Designing a nanobody against YtxJ

A lone histidine sits on a loop at this site on YtxJ, a redox-active protein of the bacillithiol system from Flavobacteriales. Nearby helices offer glutamines, glutamates and leucines. All structures and binding outcomes described here are computed, and none is measured in a laboratory.

Target sequence: MGLFSNKQKTAFPWVKLTSSEQLQELLQSSETKPVLLFKHSTRCSISSMALNRFENQMDPEKATCVYLDLLVYRSLSNEIEALTGVQHQSPQAILISNHKVIYTETHNGISASDILKLI

Starting nanobody: QVQLQESGGGLVQPGGSLRLSCAASGDIIYINTMGWYRQAPGHQRELVAVKKLVGSAKYTESVKGRFTISRDNARKMVYLQMNSLKPEDTAVYYCNAEPLKIGIDPPRSDDYWGQGTQVTVSS

Predicted complex (target, then binder):
């Protein structure tokens, strides 16, 4: 009983996106390692559930996982749409490898296991 | 829609130094790589130096240790510091910019080129 209790979870190693210059550097880095953009609204329970599920299933060594706070940095989500052609949604995950968008999903469709199959 | 303007060329004696500048203007969203190329009379245009936004610069072998490329992203500038200049460095120097294209099927696009600035190394 309880011998298989969960270990204390370590914090997921998000890169927090806060500037246009940082976005440009992250997108260029997709040449060497996949970049996963996760757009999150902190006031939305669907977004929080999607984020928690993603964190539990994702291997953070397989991609640079980038967190975008949509309440503070909506302008960066608009910039991502302009650069990628992927229409803004909340929550949304976008996977970029070598400058190509290879996965997009929204809401309950966001799946770390599906992302991991592509990389 | 993106224009590149070089400056800083001129006449210099062997062993001297020059600093080339290139200013980018127009509709620049992101530029993946900026660089310098040169062309002497009767020769093909050749790579001198390139710099990505993040990462190390790359140089053609004949200029390593003498030339340094740098970028000022806030001012949309790229520079080429040329030290220990030699007569074989005489050429027209061109600024180059490769745009960063992202998407599901990102389009192939041509690089942007400046009009060139003359560098002459002569006794």
């Amino acid at each position: 009983m309880g011998l298989f209790s969960n270990k204390q979870k370590t914090a997921f190693p998000w890169v927090k996106l806060t500037s246009s210059e940082q976005l440009q550097e992250l997108l260029q880095s997709s040449e060497t390692k996949p970049v996963l953009l996760f757009k999150h609204s902190t006031r939305c329970s669907i977004s929080s559930m999607a984020l928690n599920r993603f964190e539990n299933q994702m291997d953070p060594e397989k991609a640079t996982c980038v967190y975008l706070d949509l309440l503070v940095y909506r302008s960066l989500s608009n910039e991502i749409e302009a650069l990628t052609g992927v229409q803004h949604q909340s929550p949304q995950a976008i996977l970029i490898s070598n400058h190509k968008v290879i996965y997009t999903e929204t809401h309950n469709g966001i799946s770390a296991s599906d992302i991991l199959k592509l990389i | 829609q993106v224009q590149l303007q070089e400056s800083g060329g001129g006449l210099v004696q062997p062993g001297g130094s020059l600093r080339l500048s290139c200013a980018a203007s127009g509709d620049i969203i992101y530029i993946n790589t900026m660089g310098w190329y040169r062309q002497a009379p009767g020769h093909q245009r050749e790579l001198v130096a390139v710099k990505k936004l993040v990462g190390s610069a790359k140089y053609t072998e004949s200029v390593k240790g003498r030339f340094t490329i740098s970028r000022d992203n806030a001012r949309k500038m790229v520079y080429l510091q040329m030290n220990s200049l030699k007569p074989e460095d005489t050429a027209v120097y061109y600024c180059n910019a490769e745009p960063l294209k992202i998407g599901i099927d990102p389009p192939r696009s041509d690089d942007y080129w400046g009009q060139g600035t003359q560098v002459t190394v002569s006794s």

Numbering is sequential along each chain and follows no antibody scheme. At the start, the binder's CDR1 loop reaches target residues including Gln24, Gln28 and Leu83. CDR2 lies along the target helix bearing Glu25, Gln28 and Glu31, while CDR3 meets target Leu27, His99 and Val101. Each design modifies the running best, initially this nanobody.

Q: If Leu53Gln/Val54Ser goes into the binder, is the complex more or less stable?

A: Less stable, by prediction, so neither change is kept. In CDR2, Leu53 rests against target Gln24 and Glu25, Val54 meets Glu25, and both make backbone hydrogen bonds to target Gln28. The polar pair yields no reliable pose, suggesting that even this polar helix favors nonpolar packing at one or both positions.

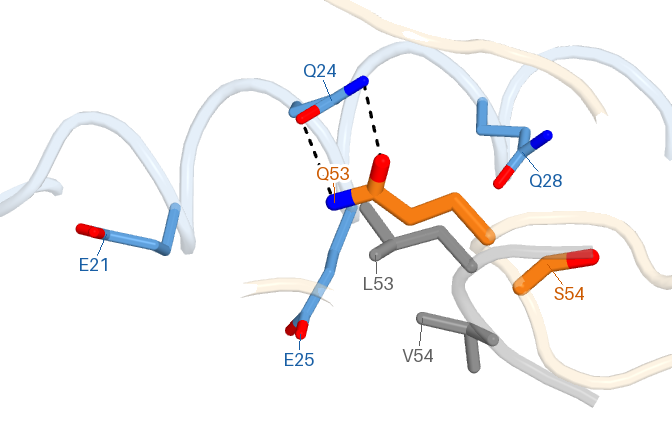
Leu53Gln/Val54Ser, with old side chains in gray, new ones in orange, and target Glu21, Gln24, Glu25 and Gln28 in blue. Each close-up shows one of several predicted models, with close polar atoms joined by dashes; the description keeps to bonds found in a majority of the models.

Q: What effect does Ile29Val/Leu100Ile have on binding?

A: A very favorable one: predicted binding improves greatly, and this becomes the running best. In CDR1, Ile29 leans on target Leu83, whereas the smaller Val29 only grazes it and Gln24. In CDR3, Ile100 keeps the contact with target His99. Binder Ile28 gains packing on target Ala82 and Leu83, binder Tyr30 trades Leu83 for Leu27, and binder Asn32 loses its hydrogen bonds to target Gln28. CDR1 may be better seated, but neither change can be credited alone.

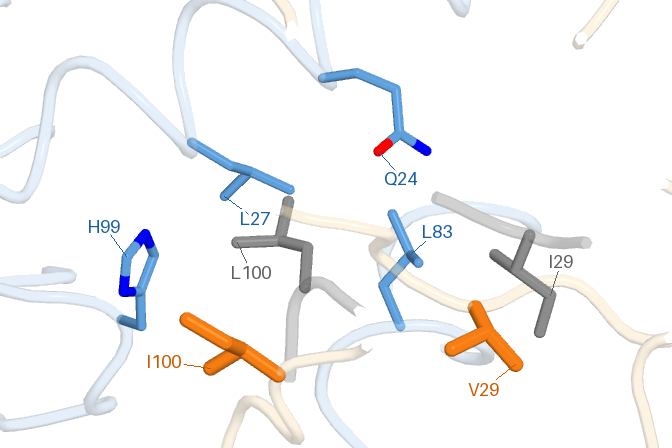
Ile29Val/Leu100Ile with target Gln24, Leu27, Leu83 and His99.

Q: The Leu53Ala variant and the running best bind about equally. True or false?

A: False; the variant is predicted to bind far worse and is dropped. Leu53 lies against target Gln24 and Gln28, and with alanine the binder cannot be placed confidently. Alanine can offer the same backbone hydrogen bond, so the missing side-chain bulk is the likely cause.

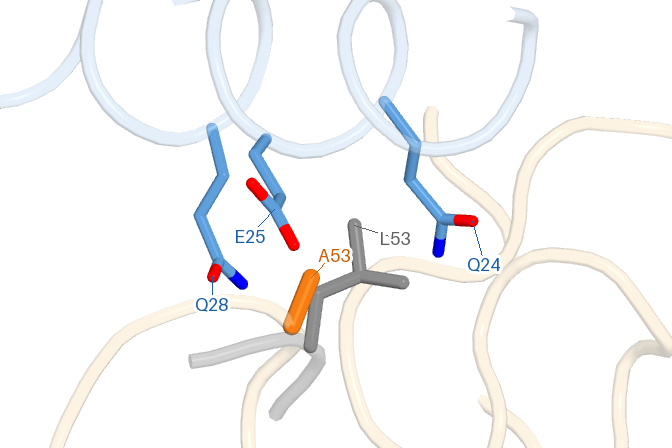
Leu53Ala beside target Gln24, Glu25 and Gln28.

Q: Would Leu53Thr/Ile104Ala strengthen the binder's grip?

A: No, it sharply weakens the modelled grip, and the running best stands. The changes shrink the side chains covering target Gln24 and Gln28 from CDR2 and target Val101 from CDR3. No dependable pose remains, plausibly because nonpolar packing is lost at either or both places.

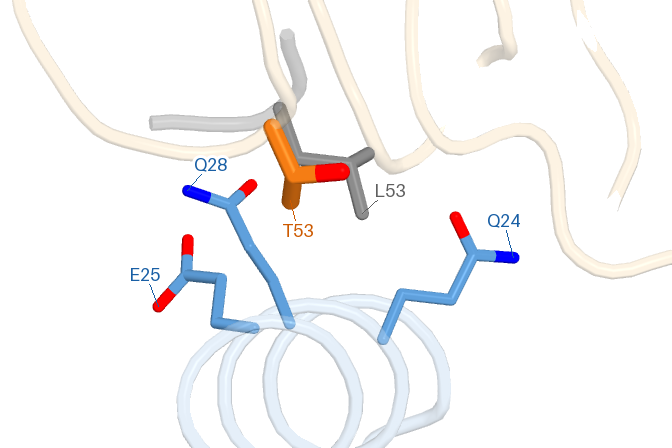
Leu53Thr beside target Gln24, Glu25 and Gln28.

Q: Is Val29Phe/Asp111Gln an upgrade?

A: No, it is a large predicted downgrade and is discarded. Phe29 brushes target Gln24 but loses valine's light touch on Leu83, while CDR3 position 111 has no steady contact either way. Binder Gly103 gains a backbone hydrogen bond to target His99, but binder Tyr30 stops packing there, and binder Ile28 leaves target Ala82 and Leu83. The bulky ring may unsettle CDR1, though the charge change could also matter.

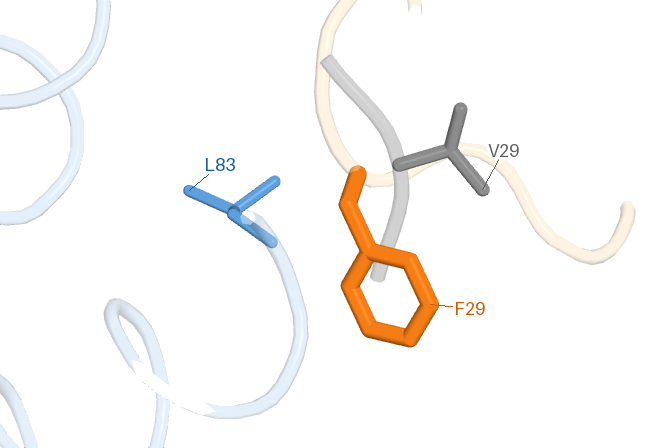
Val29Phe near target Leu83.

Q: With Val29Ile/Leu53Glu, is the complex more or less stable?

A: Far less stable in the prediction, so both changes are left behind. Val29's light contacts and Leu53's packing on target Gln24 and Gln28 give way to an uncertain pose. Since the starting binder docks with Ile29, suspicion falls on Glu53, which brings negative charge near target Glu21 and Glu25.

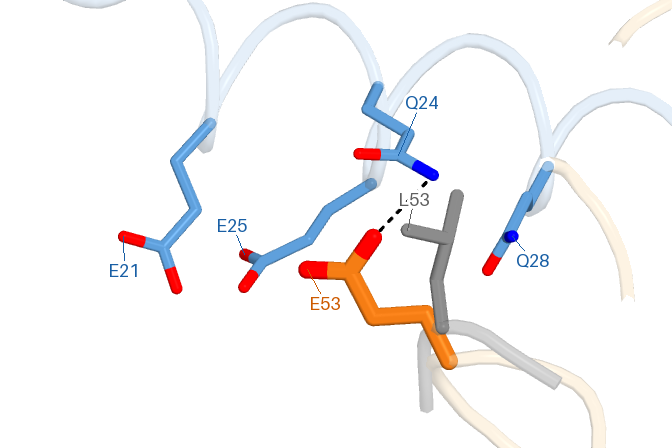
Leu53Glu with target Glu21, Gln24, Glu25 and Gln28.

Q: How does Ile31Met/Val54Asp affect binding?

A: Unfavorably: computed binding suffers badly, and the running best stays. Binder Ile31 only skims target Gln24, while Val54 sits against target Glu25. The variant has no trustworthy pose. Repulsion between Asp54 and that glutamate is plausible, although the methionine may contribute.

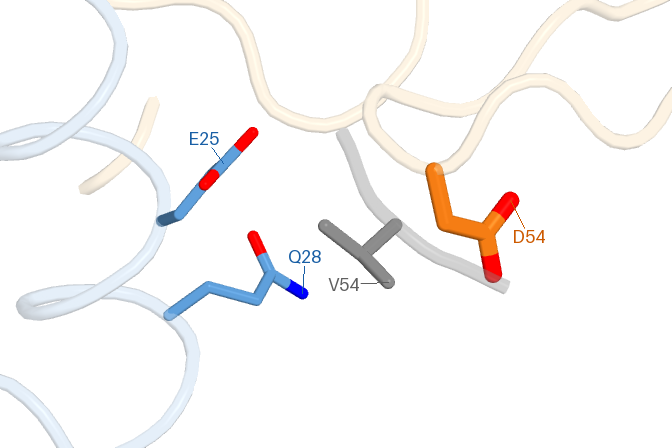
Val54Asp beside target Glu25 and Gln28.

Q: The Asn32Arg variant binds about as well as the running best. True or false?

A: False; it is predicted to bind better and becomes the running best. In CDR1, Asn32 hardly reaches target Glu31 and His99. The longer, positive arginine forms a salt bridge with Glu31, a likely source of the gain. Binder Tyr30 also gains a hydrogen bond to target His99 while losing its packing on target Gln28.

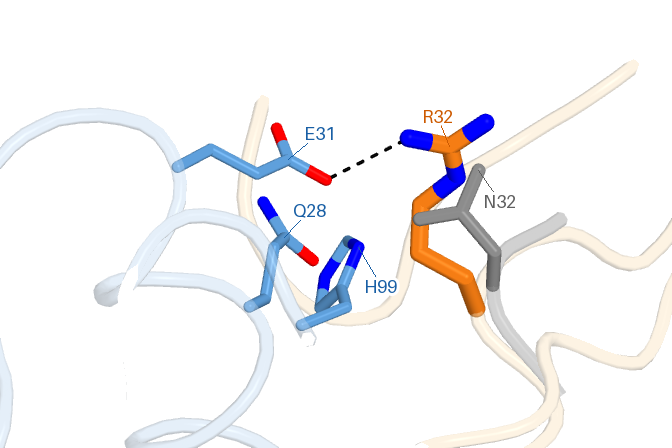
Asn32Arg with target Gln28, Glu31 and His99.

Q: Would Ile102Gln tighten the binder's hold?

A: No, the predicted hold is much weaker, so isoleucine stays. From CDR3, Ile102 nestles among target Leu27, Thr84 and His99, and glutamine leaves the binder without a convincing pose. This largely nonpolar patch probably cannot repay the cost of stripping water from an amide.

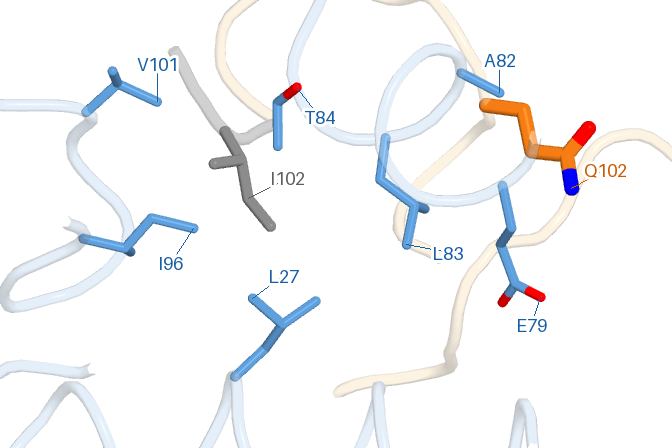
Ile102Gln laid onto the earlier pose, among target residues including Leu27, Leu83, Thr84, Ile96 and Val101.

Q: Is Ile31His/Ile104Ala an upgrade?

A: No, it is a steep computed downgrade and is not kept. Binder Ile31 grazes target Gln24 and Ile104 covers target Val101, but the variant cannot be placed reliably. Alanine may be too short to cover that strand residue, though both designs containing it carry another change.

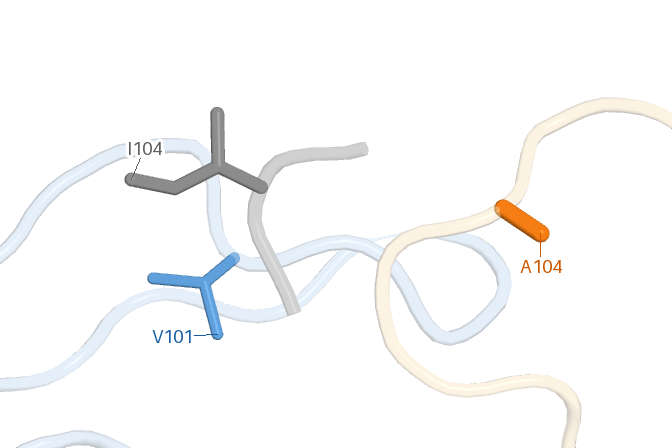
Ile104Ala laid onto the earlier pose, beside target Val101.

Q: Does Val29Phe/Val54Thr make the complex more or less stable?

A: Much less stable, as modelled, and the running best holds. Val29's backbone hydrogen bond to target Gln24 gives way to Phe29 packing on target Ala82 and Leu83, while binder Ile28 loses those residues and Glu79. Thr54 keeps valine's contacts and adds a hydrogen bond to target Gln28. Both Phe29 designs cost Ile28 its packing, which suggests a cause without isolating it.

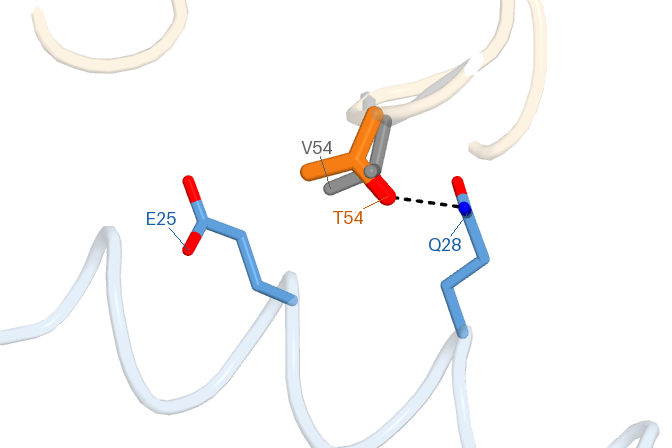
Val54Thr beside target Glu25 and Gln28.

Q: What does Ile104Leu do to binding?

A: Predicted binding suffers greatly, and the design is set aside. Leucine meets target Val101 just as isoleucine does, but the binder's framework Asn73 loses a hydrogen bond to target Glu25, and binder Pro106 leaves target Lys100. Different branching may shift the binder, though the contacts hardly explain so large a drop.

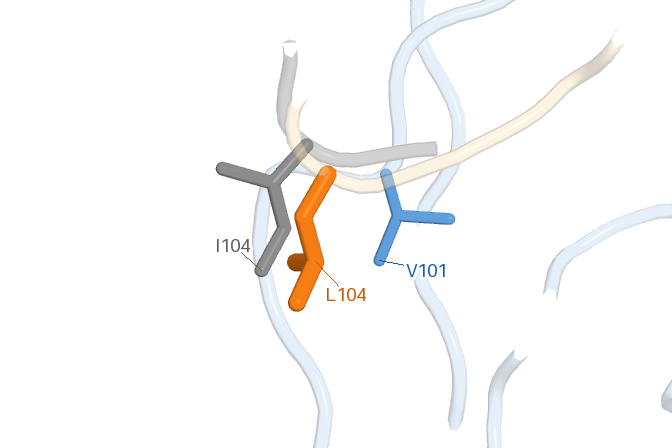
Ile104Leu beside target Val101.

Q: The Pro99Val/Ile104Leu variant and the running best bind about equally. True or false?

A: False; the variant is predicted to bind better and becomes the running best. Leu104 still meets target Val101 with the same losses elsewhere, but binder Pro107 now rests on target His99. Only Pro99Val separates this design from the previous one, so it accounts for the recovery, although neither proline nor valine there steadily touches the target. Removing proline's backbone constraint may let CDR3 settle better.

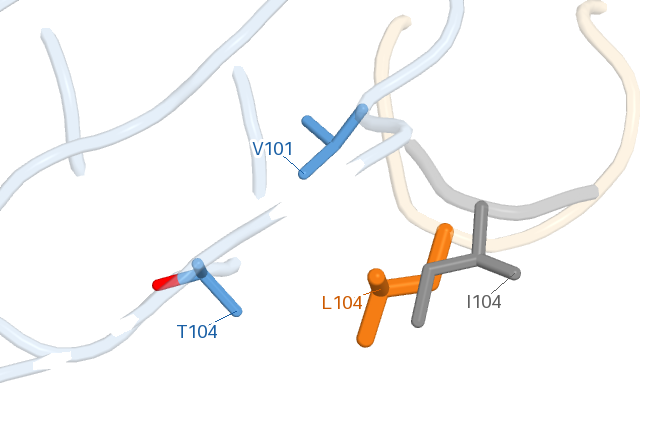
Ile104Leu with target Val101 and Thr104.

Q: Would Tyr30Gly/Gly103Lys strengthen the grip on the target?

A: No, the expected grip is far weaker, and neither change is kept. Binder Tyr30 lies against target Gln24, Leu27 and His99 and hydrogen-bonds to His99 and the Gln28 backbone. Binder Gly103 pairs backbone to backbone with target Val101. No clear pose survives, perhaps because the ring is gone, because lysine crowds the backbone pairing, or both.

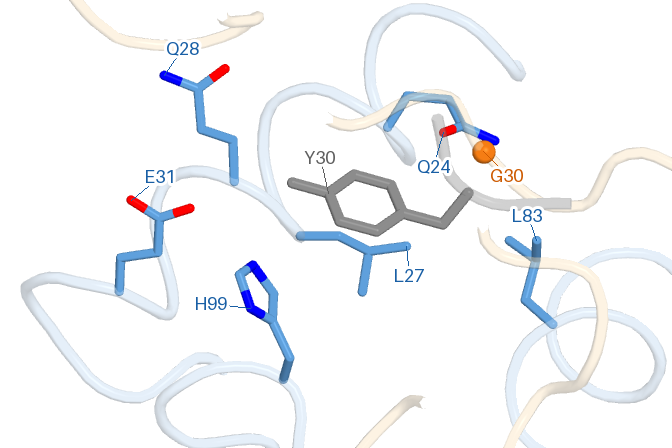
Tyr30Gly laid onto the earlier pose, with target residues including Gln24, Leu27, Gln28 and His99.

Q: Is Ile102Glu an upgrade?

A: No, it is a predicted downgrade, and isoleucine remains. The binder adopts a different pose in which Glu102 has no lasting contact, giving up isoleucine's place against target Leu27, Thr84 and His99. As with glutamine, a polar group seems ill suited to this patch.

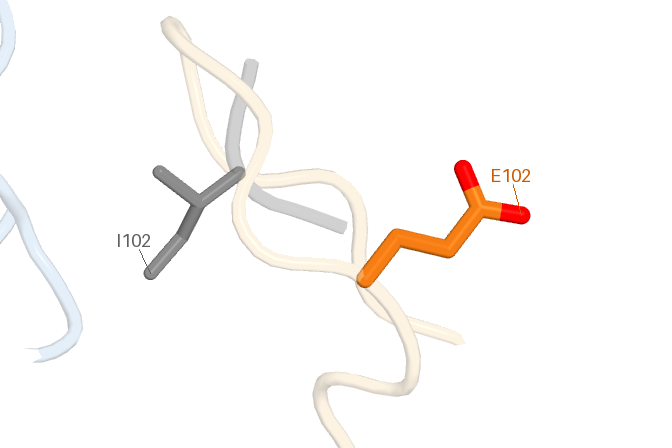
Ile102Glu, with the old binder laid onto the new pose and no target residue near enough to draw.

Q: If Tyr30Phe/Asp105Ala goes in, is the complex more or less stable?

A: About equally stable by prediction, so the running best is unchanged. Phe30 lacks tyrosine's hydrogen bonds but keeps its packing on target Gln24, Leu27 and His99 and adds Gln28. CDR3 position 105 only brushes target Lys100 with either side chain. The ring appears to matter more than its hydroxyl.

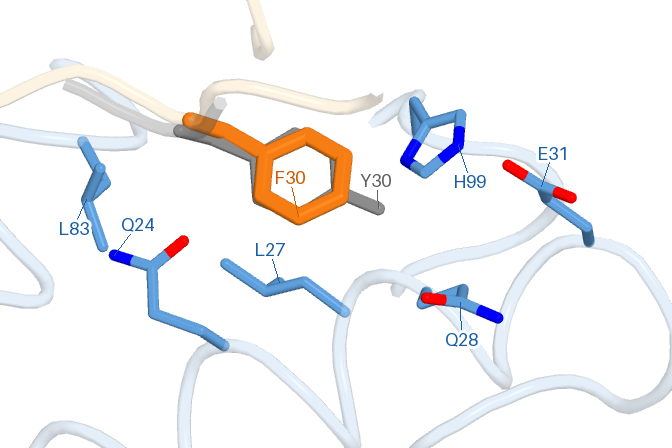
Tyr30Phe with target residues including Gln24, Leu27, Gln28 and His99.

Q: What is the effect of Arg32Asn/Leu104Ile on binding?

A: Neutral: predicted binding is about the same, and the running best is retained. Asn32 trades the salt bridge for faint contact with target Glu31 and His99, while Ile104 still covers target Val101. Binder Ile28 loses target Glu79, and Val29 loses its backbone bond to target Gln24. Isoleucine might offset the loss of arginine, but the contacts do not show how.

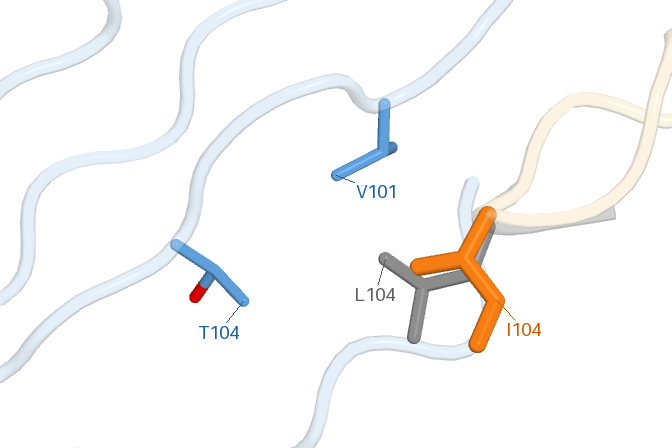
Leu104Ile with target Val101 and Thr104.

The best design overall carries Ile29Val/Asn32Arg/Pro99Val/Leu100Ile/Ile104Leu. It is predicted to bind far better than the start, with a confidently modelled interface.

Final sequence: QVQLQESGGGLVQPGGSLRLSCAASGDIVYIRTMGWYRQAPGHQRELVAVKKLVGSAKYTESVKGRFTISRDNARKMVYLQMNSLKPEDTAVYYCNAEVIKIGLDPPRSDDYWGQGTQVTVSS

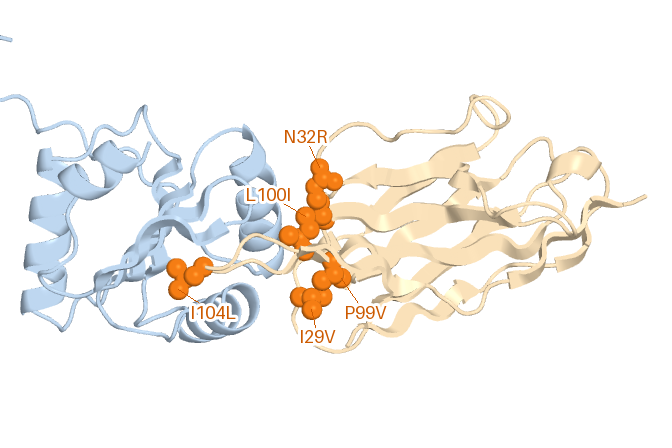
The whole final complex, with the target pale blue, the binder pale orange and side chains that differ from the start as orange spheres.

Against this target, the predictions favor nonpolar packing with positive charge near target Glu31. In CDR2, they favor leucine at 53 and retain valine at 54, lying along target Gln24, Glu25 and Gln28 with their backbones bonded to Gln28. In CDR1, they favor an aromatic ring at 30 and a compact valine at 29, which seems to leave Ile28 room on target Ala82 and Leu83. Binder Arg32 joins Lys52 in pairing with target Glu31, though the arginine appears helpful rather than essential.

In CDR3, the predictions favor isoleucine at 102 against target Leu27, Thr84 and His99. The best design also sets Ile100 on that histidine and keeps Gly103 paired with the target strand. Position 104 suits a large aliphatic side chain over target Val101, with leucine favored only alongside binder Val99.

The modelled results argue against shrinking binder position 53 or making 102 polar. Less certainly, because the evidence comes from paired changes, they also discourage polar and especially acidic residues at 53 and 54, phenylalanine at 29, alanine at 104, and removing the ring at 30 while enlarging 103.